User: The target is an HTH lysR-type domain-containing protein from Campylobacterales.

Target sequence: MNLKVKLWIENKNRNLIFGDGKNLILQYIDSTGSISETANKLSMSEDNILKHLRILEDNNSSEMVLKIQGLKKDSKASYVLTPEARMVLQTYQIYQYDINKFAQEKFKEIFKDFI

Starting nanobody, numbered sequentially along the chain: QVQLVESGGGLVQAGGSLRLSCAVSGRTFYLYAYGWFRQAPGKEREFVAGINGGTGVTYVADSAKGRFTISRDNAKNSVYLQMDSLKPEDTALYYCAARDLLSSGPYAYPSAWDYWGQGTQVTVSS

Predicted starting complex, target first:
């Protein structure tokens, strides 16, 4: 048996603010510097990626990415995460790690006779 | 403070395989991203592959896609680069690097990485 845990964060009006999907979008932007590469990795359109980023920005009242000139002078725009987005990413990763670790420990304890 | 020690380099025939290891010491492993870079003589350091230590999300450079696989083992605080179908042009000094998640810049740029190992030599003979 393989335990899976799904986490997401809502505002006080029960609207989704952040979860695994948007976390993956930010992680791929961070690693690739590219909206188009992120879209390819997630099998999404670029427009869909931008829509998710807009939702994040509206819900957090802050920009999540910055468009910059290409670092290698190739004229293609690059994207970097803002400091605010990096803090959200780090905070979510700490939370997700701690919750998953606890969940796995409890799963082994409670289900010991089945595994 | 993060220290990185690479191992697993050596001489191999074209078409062969090697597995590089990077032992990571210092603060919490899962709060960093790790990467492999390589530098051939007379060339700049080139990004090969990167991995988020906590999530395991990877990014592999086009030159390495389909041949190289990056992985990690959080229990051993280690990062690996499995290198298959090696070619003479893969000959280089291979570096392990780390960055915390607050560091800025895409993985492909060496300036985005805060900590570096000393490197391990990979030599692919024809």
């Amino acid at each position: 048996m393989n335990l899976k845990v799904k986490l997401w964060i809502e505002n006080k009006n029960r609207n989704l603010i952040f979860g695994d999907g948007k976390n993956l979008i930010l992680q791929y932007i961070d690693s690739t510097g590219s909206i188009s590469e992120t879209a390819n990795k997630l099998s999404m359109s670029e427009d869909n990626i931008l829509k998710h980023l807009r939702i994040l920005e509206d819900n957090n009242s802050s920009e999540m990415v910055l468009k910059i000139q290409g670092l290698k002078k190739d004229s293609k725009a690059s994207y970097v995460l803002t400091p605010e987005a990096r803090m959200v990413l780090q905070t979510y990763q700490i939370y997700q790690y701690d919750i998953n670790k606890f969940a796995q420990e409890k799963f082994k304890e409670i289900f010991k006779d089945f595994i | 403070q993060v220290q990185l020690v690479e191992s697993g380099g050596g001489l191999v025939q074209a078409g062969g395989s090697l597995r590089l290891s990077c032992a990571v010491s210092g603060r919490t492993f899962y709060l960093y991203a790790y990467g492999w870079f390589r530098q051939a003589p007379g060339k700049e350091r080139e990004f090969v592959a990167g991995i988020n230590g906590g999530t395991g999300v990877t990014y592999v450079a086009d030159s390495a896609k389909g041949r190289f696989t990056i992985s990690r083992d959080n229990a051993k605080n280690s990062v690996y680069l499995q290198m298959d179908s090696l070619k003479p042009e893969d000959t280089a000094l291979y570096y392990c690097a780390a960055r915390d998640l607050l560091s800025s810049g895409p993985y492909a740029y060496p300036s985005a990485w805060d900590y570096w190992g000393q490197g391990t030599q990979v030599t692919v003979s024809s």

All structures and binding outcomes here are computed by a model rather than measured.

How does the S111D mutant compare with the starting design in affinity?

Expert: It is predicted to fall short. The binder's S111, in CDR3, has no steady contact with the target, yet with aspartate there the model cannot place the binder confidently. Contacts don't explain this, though the new charge might disturb the loop.

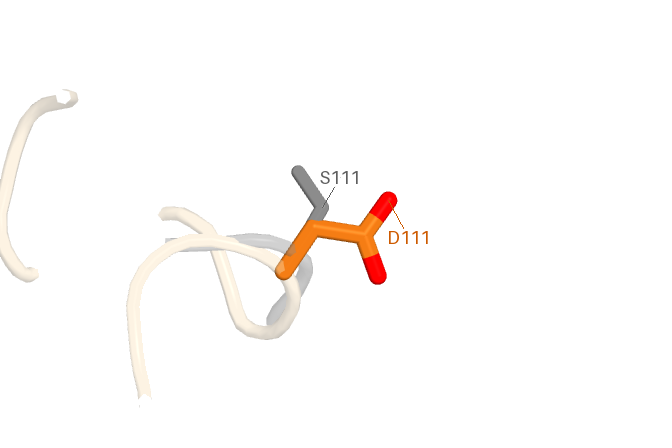
S111D with no target residue near enough to draw; in all close-ups, the old side chain is gray, the new one orange and target residues blue. Each close-up shows one of several predicted models, with close polar atoms joined by dashes; the description keeps to bonds found in a majority of the models.

User: In which direction does P106G shift affinity?

Expert: Downward, by prediction. P106 in CDR3 rests against the target's G33, and the glycine mutant has no reliable pose. Proline restrains a backbone whereas glycine frees it, so the loop may lose useful rigidity.

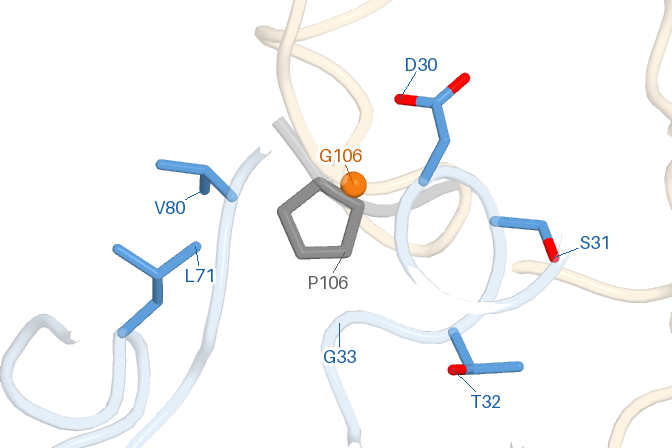
P106G laid onto the earlier pose, with target residues D30, S31, T32, G33, L71 and V80.

User: Is L102W likely to make the binder stickier?

Expert: No, it is likely less sticky. L102 in CDR3 nestles against R86, M87 and Q90 on a target helix. With tryptophan the binding position becomes uncertain, perhaps because this spot fits leucine's shape and cannot take a broad, rigid ring.

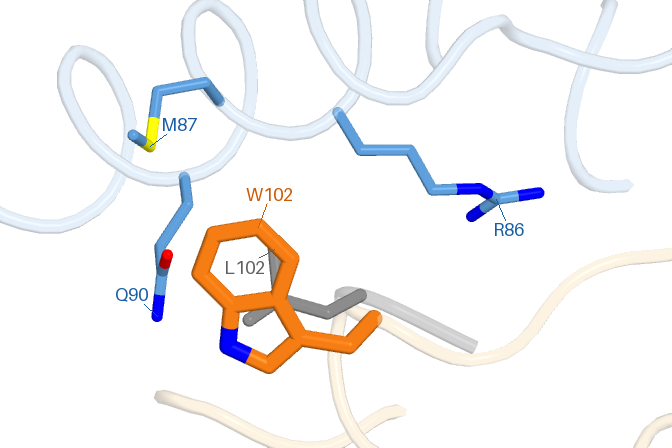
L102W with target residues R86, M87 and Q90.

User: Would L101Q bind less well than the best design so far?

Expert: Yes, less well in the model. The binder's L101 lies against the target's Q90 and Q93, and glutamine yields no dependable pose. Although those partners are polar, their side chains include carbon stretches that leucine probably covers better.

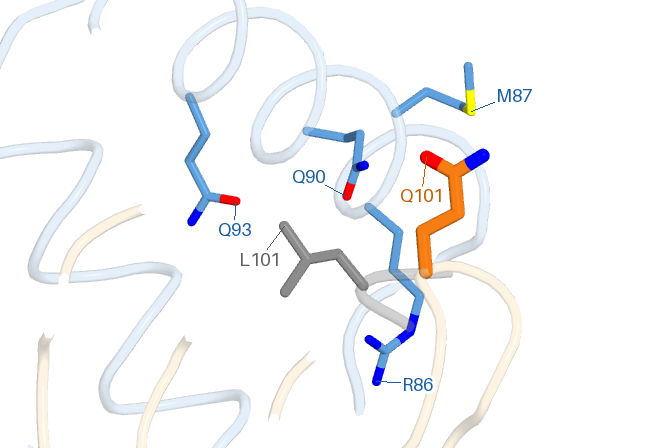
L101Q with target residues R86, M87, Q90 and Q93.

User: What is the expected outcome of Y109S?

Expert: Binding is probably about unchanged. Y109 in CDR3 leans on the target's L71 and K72. Serine makes no lasting contact, and the binder's P106 also leaves target G33, so these contacts seem to contribute little. The starting design remains the best so far.

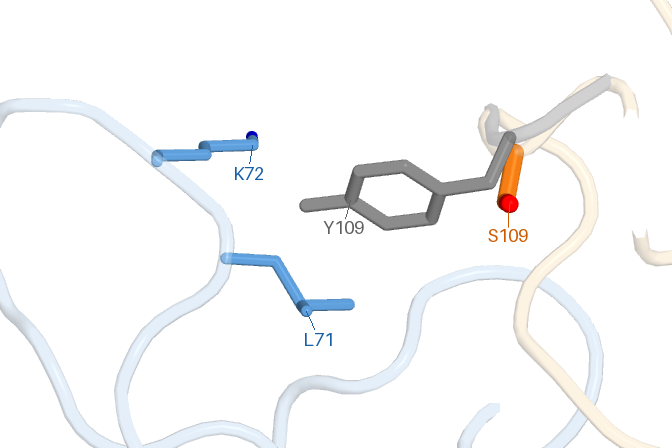
Y109S with target residues L71 and K72.

User: Does L102E make the binder stickier?

Expert: No, it is predicted to be far less sticky. Glutamate might seem a partner for the target's R86, but no credible pose emerges. Leucine also covers target M87 and Q90, where burying a charge could be costly. Together with the tryptophan result, this suggests a need for a medium-sized nonpolar side chain.

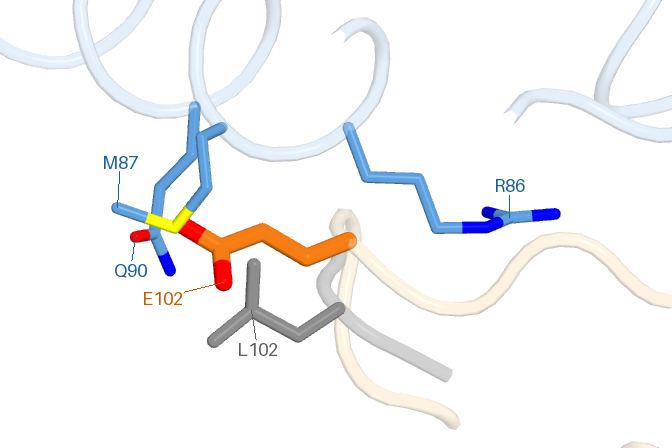
L102E laid onto the earlier pose, with target residues R86, M87 and Q90.

User: How does S103T compare with the best design so far?

Expert: It is predicted to outperform it, and is carried forward. Threonine keeps the hydrogen bond from this CDR3 residue's backbone to the target's R86, and the backbone of the binder's L101 now bonds to R86 too. The branched side chain may steady the loop in a shape that allows both bonds.

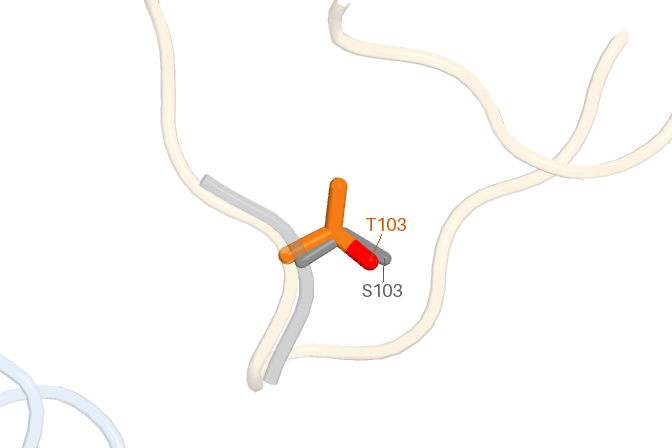
S103T, with no target residue near enough to draw.

User: Which way does Y59F move affinity?

Expert: Sharply downward, in the prediction. Y59 in CDR2 sits against the target's S31, T32 and K41 and hydrogen-bonds to its E37. Phenylalanine lacks only the hydroxyl, yet the model finds no convincing pose, which suggests that the ring alone is insufficient.

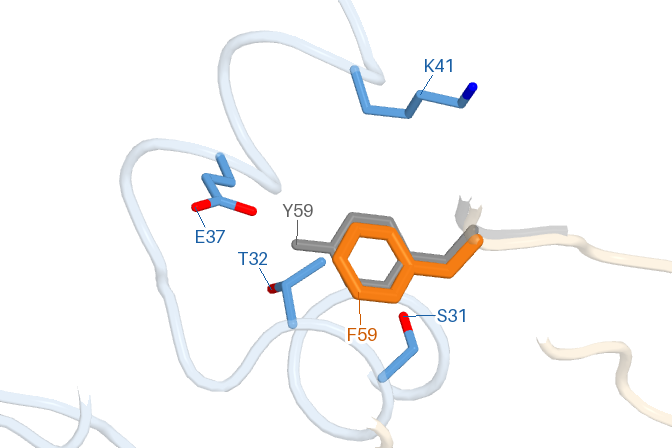
Y59F with target residues S31, T32, E37 and K41.

User: Is S104N likely to give a stickier binder?

Expert: No, likely a less sticky one. S104 in CDR3 only grazes the target's V80 and R86, while asparagine presses against V80 and hydrogen-bonds to R86. These added contacts don't account for the decline, though fitting the larger side chain might strain the loop.

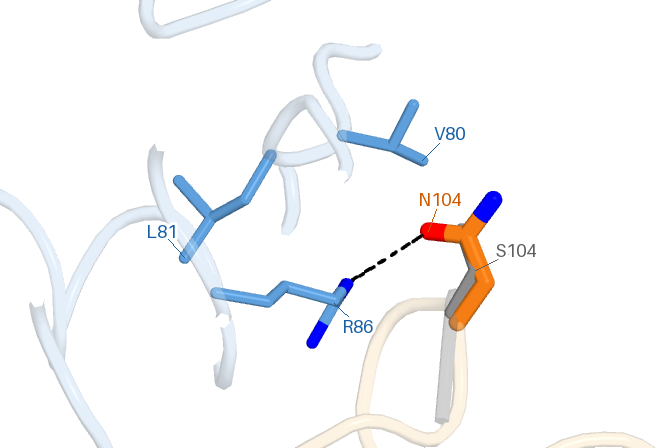
S104N with target residues V80, L81 and R86.

User: Would L31I bind less well than the best design so far?

Expert: Yes, it is expected to. The binder's L31, in CDR1, meets the target's I94, and so does isoleucine. The contact alone doesn't explain the difference, but branching nearer the backbone may make for a poorer fit.

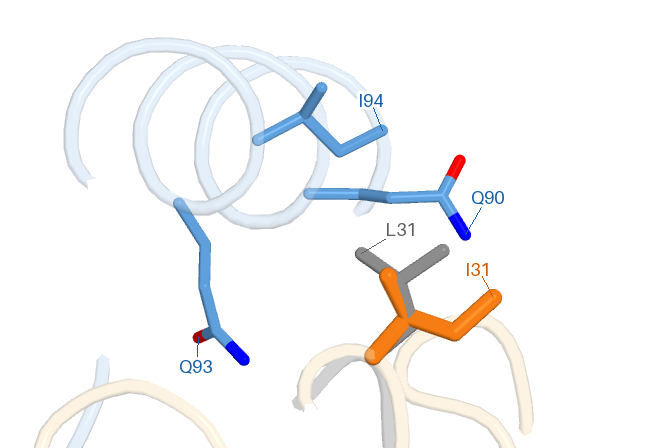
L31I with target residues Q90, Q93 and I94.

User: What outcome is expected from L31S?

Expert: Probably much diminished binding, with no trustworthy pose. Serine is small and polar, so it presumably cannot cover the target's hydrophobic I94 as leucine does, whereas isoleucine at least keeps a nonpolar contact.

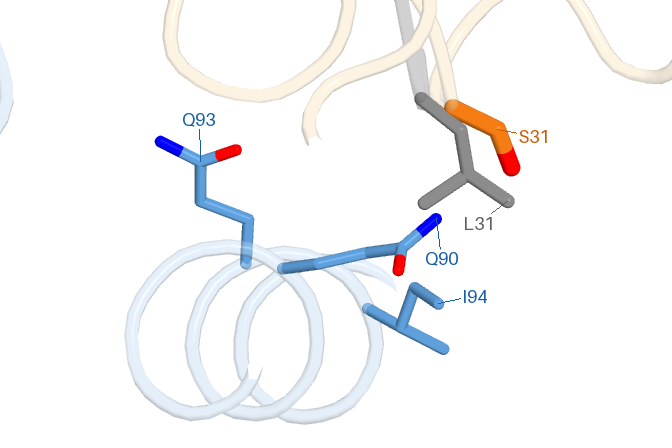
L31S with target residues Q90, Q93 and I94.

User: Does Y59N make the binder stickier?

Expert: No, far less sticky by prediction, and its placement is uncertain. Asparagine can hydrogen-bond, but it lacks the ring that covers the target's S31 and T32 and is probably too short to reach E37. Taken with Y59F, this implies that both ring and hydroxyl matter.

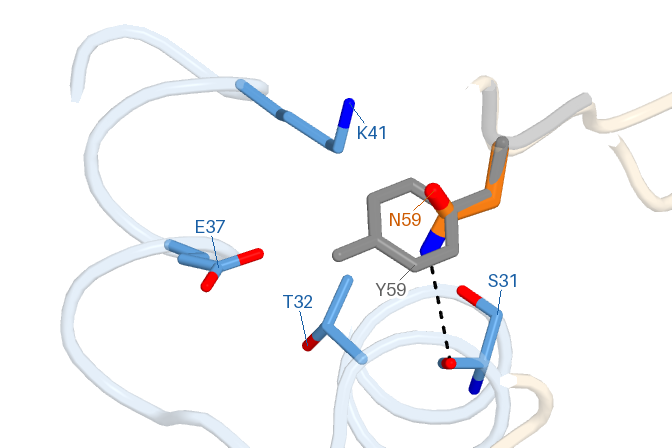
Y59N with target residues S31, T32, E37 and K41.

User: How does D100S compare with the best design so far?

Expert: It comes out ahead in predicted affinity and is kept alongside S103T. Neither aspartate nor serine at this CDR3 position steadily touches the target, although the binder's V57 gains a contact with target L24. The effect seems indirect, perhaps through loop shape or the removal of a negative charge.

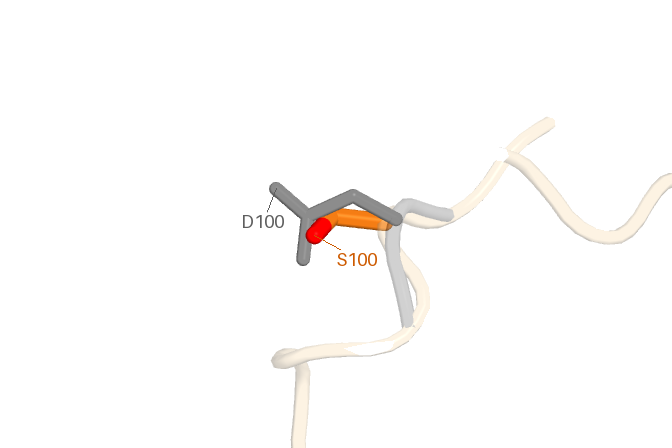
D100S, with no target residue near enough to draw.

User: In which direction does N52Y shift affinity?

Expert: Upward, according to the model, so this replacement is kept too. N52 in CDR2 hydrogen-bonds to the target's Q27 and Q93. Tyrosine instead lies along target Q27, D30 and S31, bonding to D30 and to the backbone of Q27 and S31.

Nearby, the binder's Y30 trades its backbone hydrogen bond to target Q93 for packing against it, while the binder's T55 and V57 lose touch with target Q93 and L24, respectively. A ring that covers the helix while supplying a hydroxyl apparently outweighs those losses.

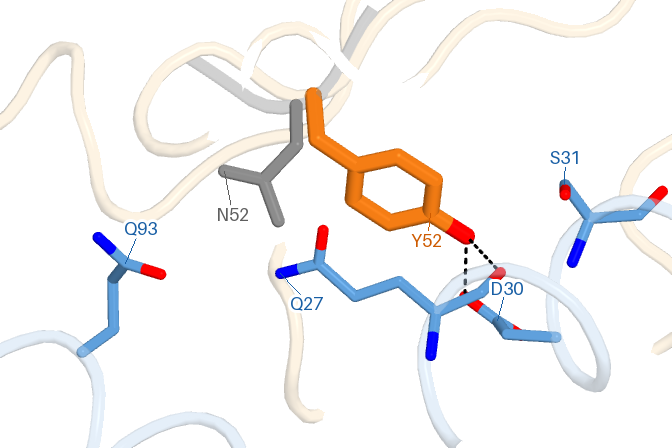
N52Y with target residues Q27, D30, S31 and Q93.

User: Is L31H likely to make the binder stickier?

Expert: No, likely less sticky. In the best design so far, the binder's L31 touches the target's Q93 as well as I94, and histidine retains only I94. A flat, polar ring probably fits poorly here, consistent with a preference for leucine's shape and hydrophobicity.

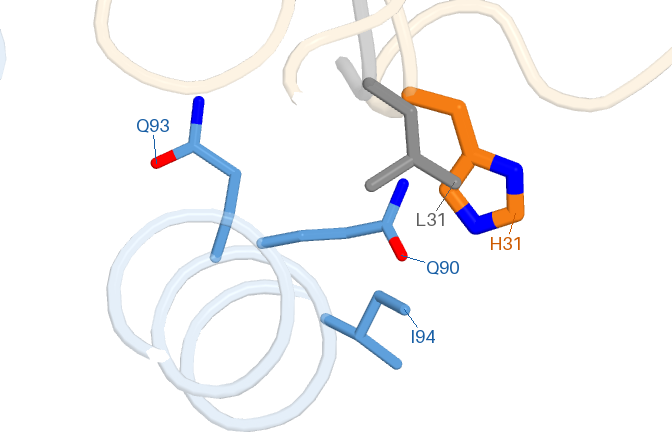
L31H with target residues Q90, Q93 and I94.

User: Which design is best overall?

Expert: The N52Y/D100S/S103T mutant, which has a confidently modelled interface and is predicted to bind far better than the start.

Final sequence: QVQLVESGGGLVQAGGSLRLSCAVSGRTFYLYAYGWFRQAPGKEREFVAGIYGGTGVTYVADSAKGRFTISRDNAKNSVYLQMDSLKPEDTALYYCAARSLLTSGPYAYPSAWDYWGQGTQVTVSS

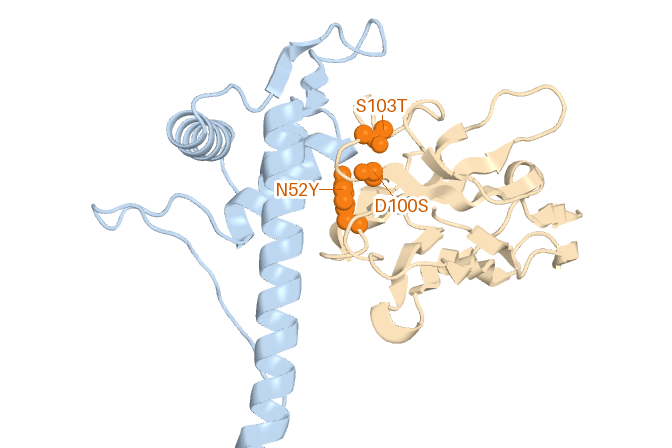
The final complex, with the target pale blue, the binder pale orange and side chains that differ from the start as orange spheres.

User: What does this target want from a binder?

Expert: The predictions favor covering two helical patches. On the target's Q27 to T32 stretch, they favor tyrosines at binder positions 52 and 59, offering both ring and hydroxyl, although the final model no longer shows Y59 bonding to target E37. The binder's R99 also forms a salt bridge with target D30, but is untested.

On the target's R86 to I94 stretch, they favor leucines at binder positions 31, 101 and 102, with threonine at 103 apparently helping the backbone engage R86. Elsewhere in CDR3, serine is preferred at 100, 104 and 111 and proline at 106, while Y109 appears dispensable.

The predictions argue against polar, charged or differently shaped replacements for the three leucines, removing either part of Y59, and placing aspartate at 100 or 111. An extra hydrogen bond, as in S104N, is not enough by itself to improve predicted binding.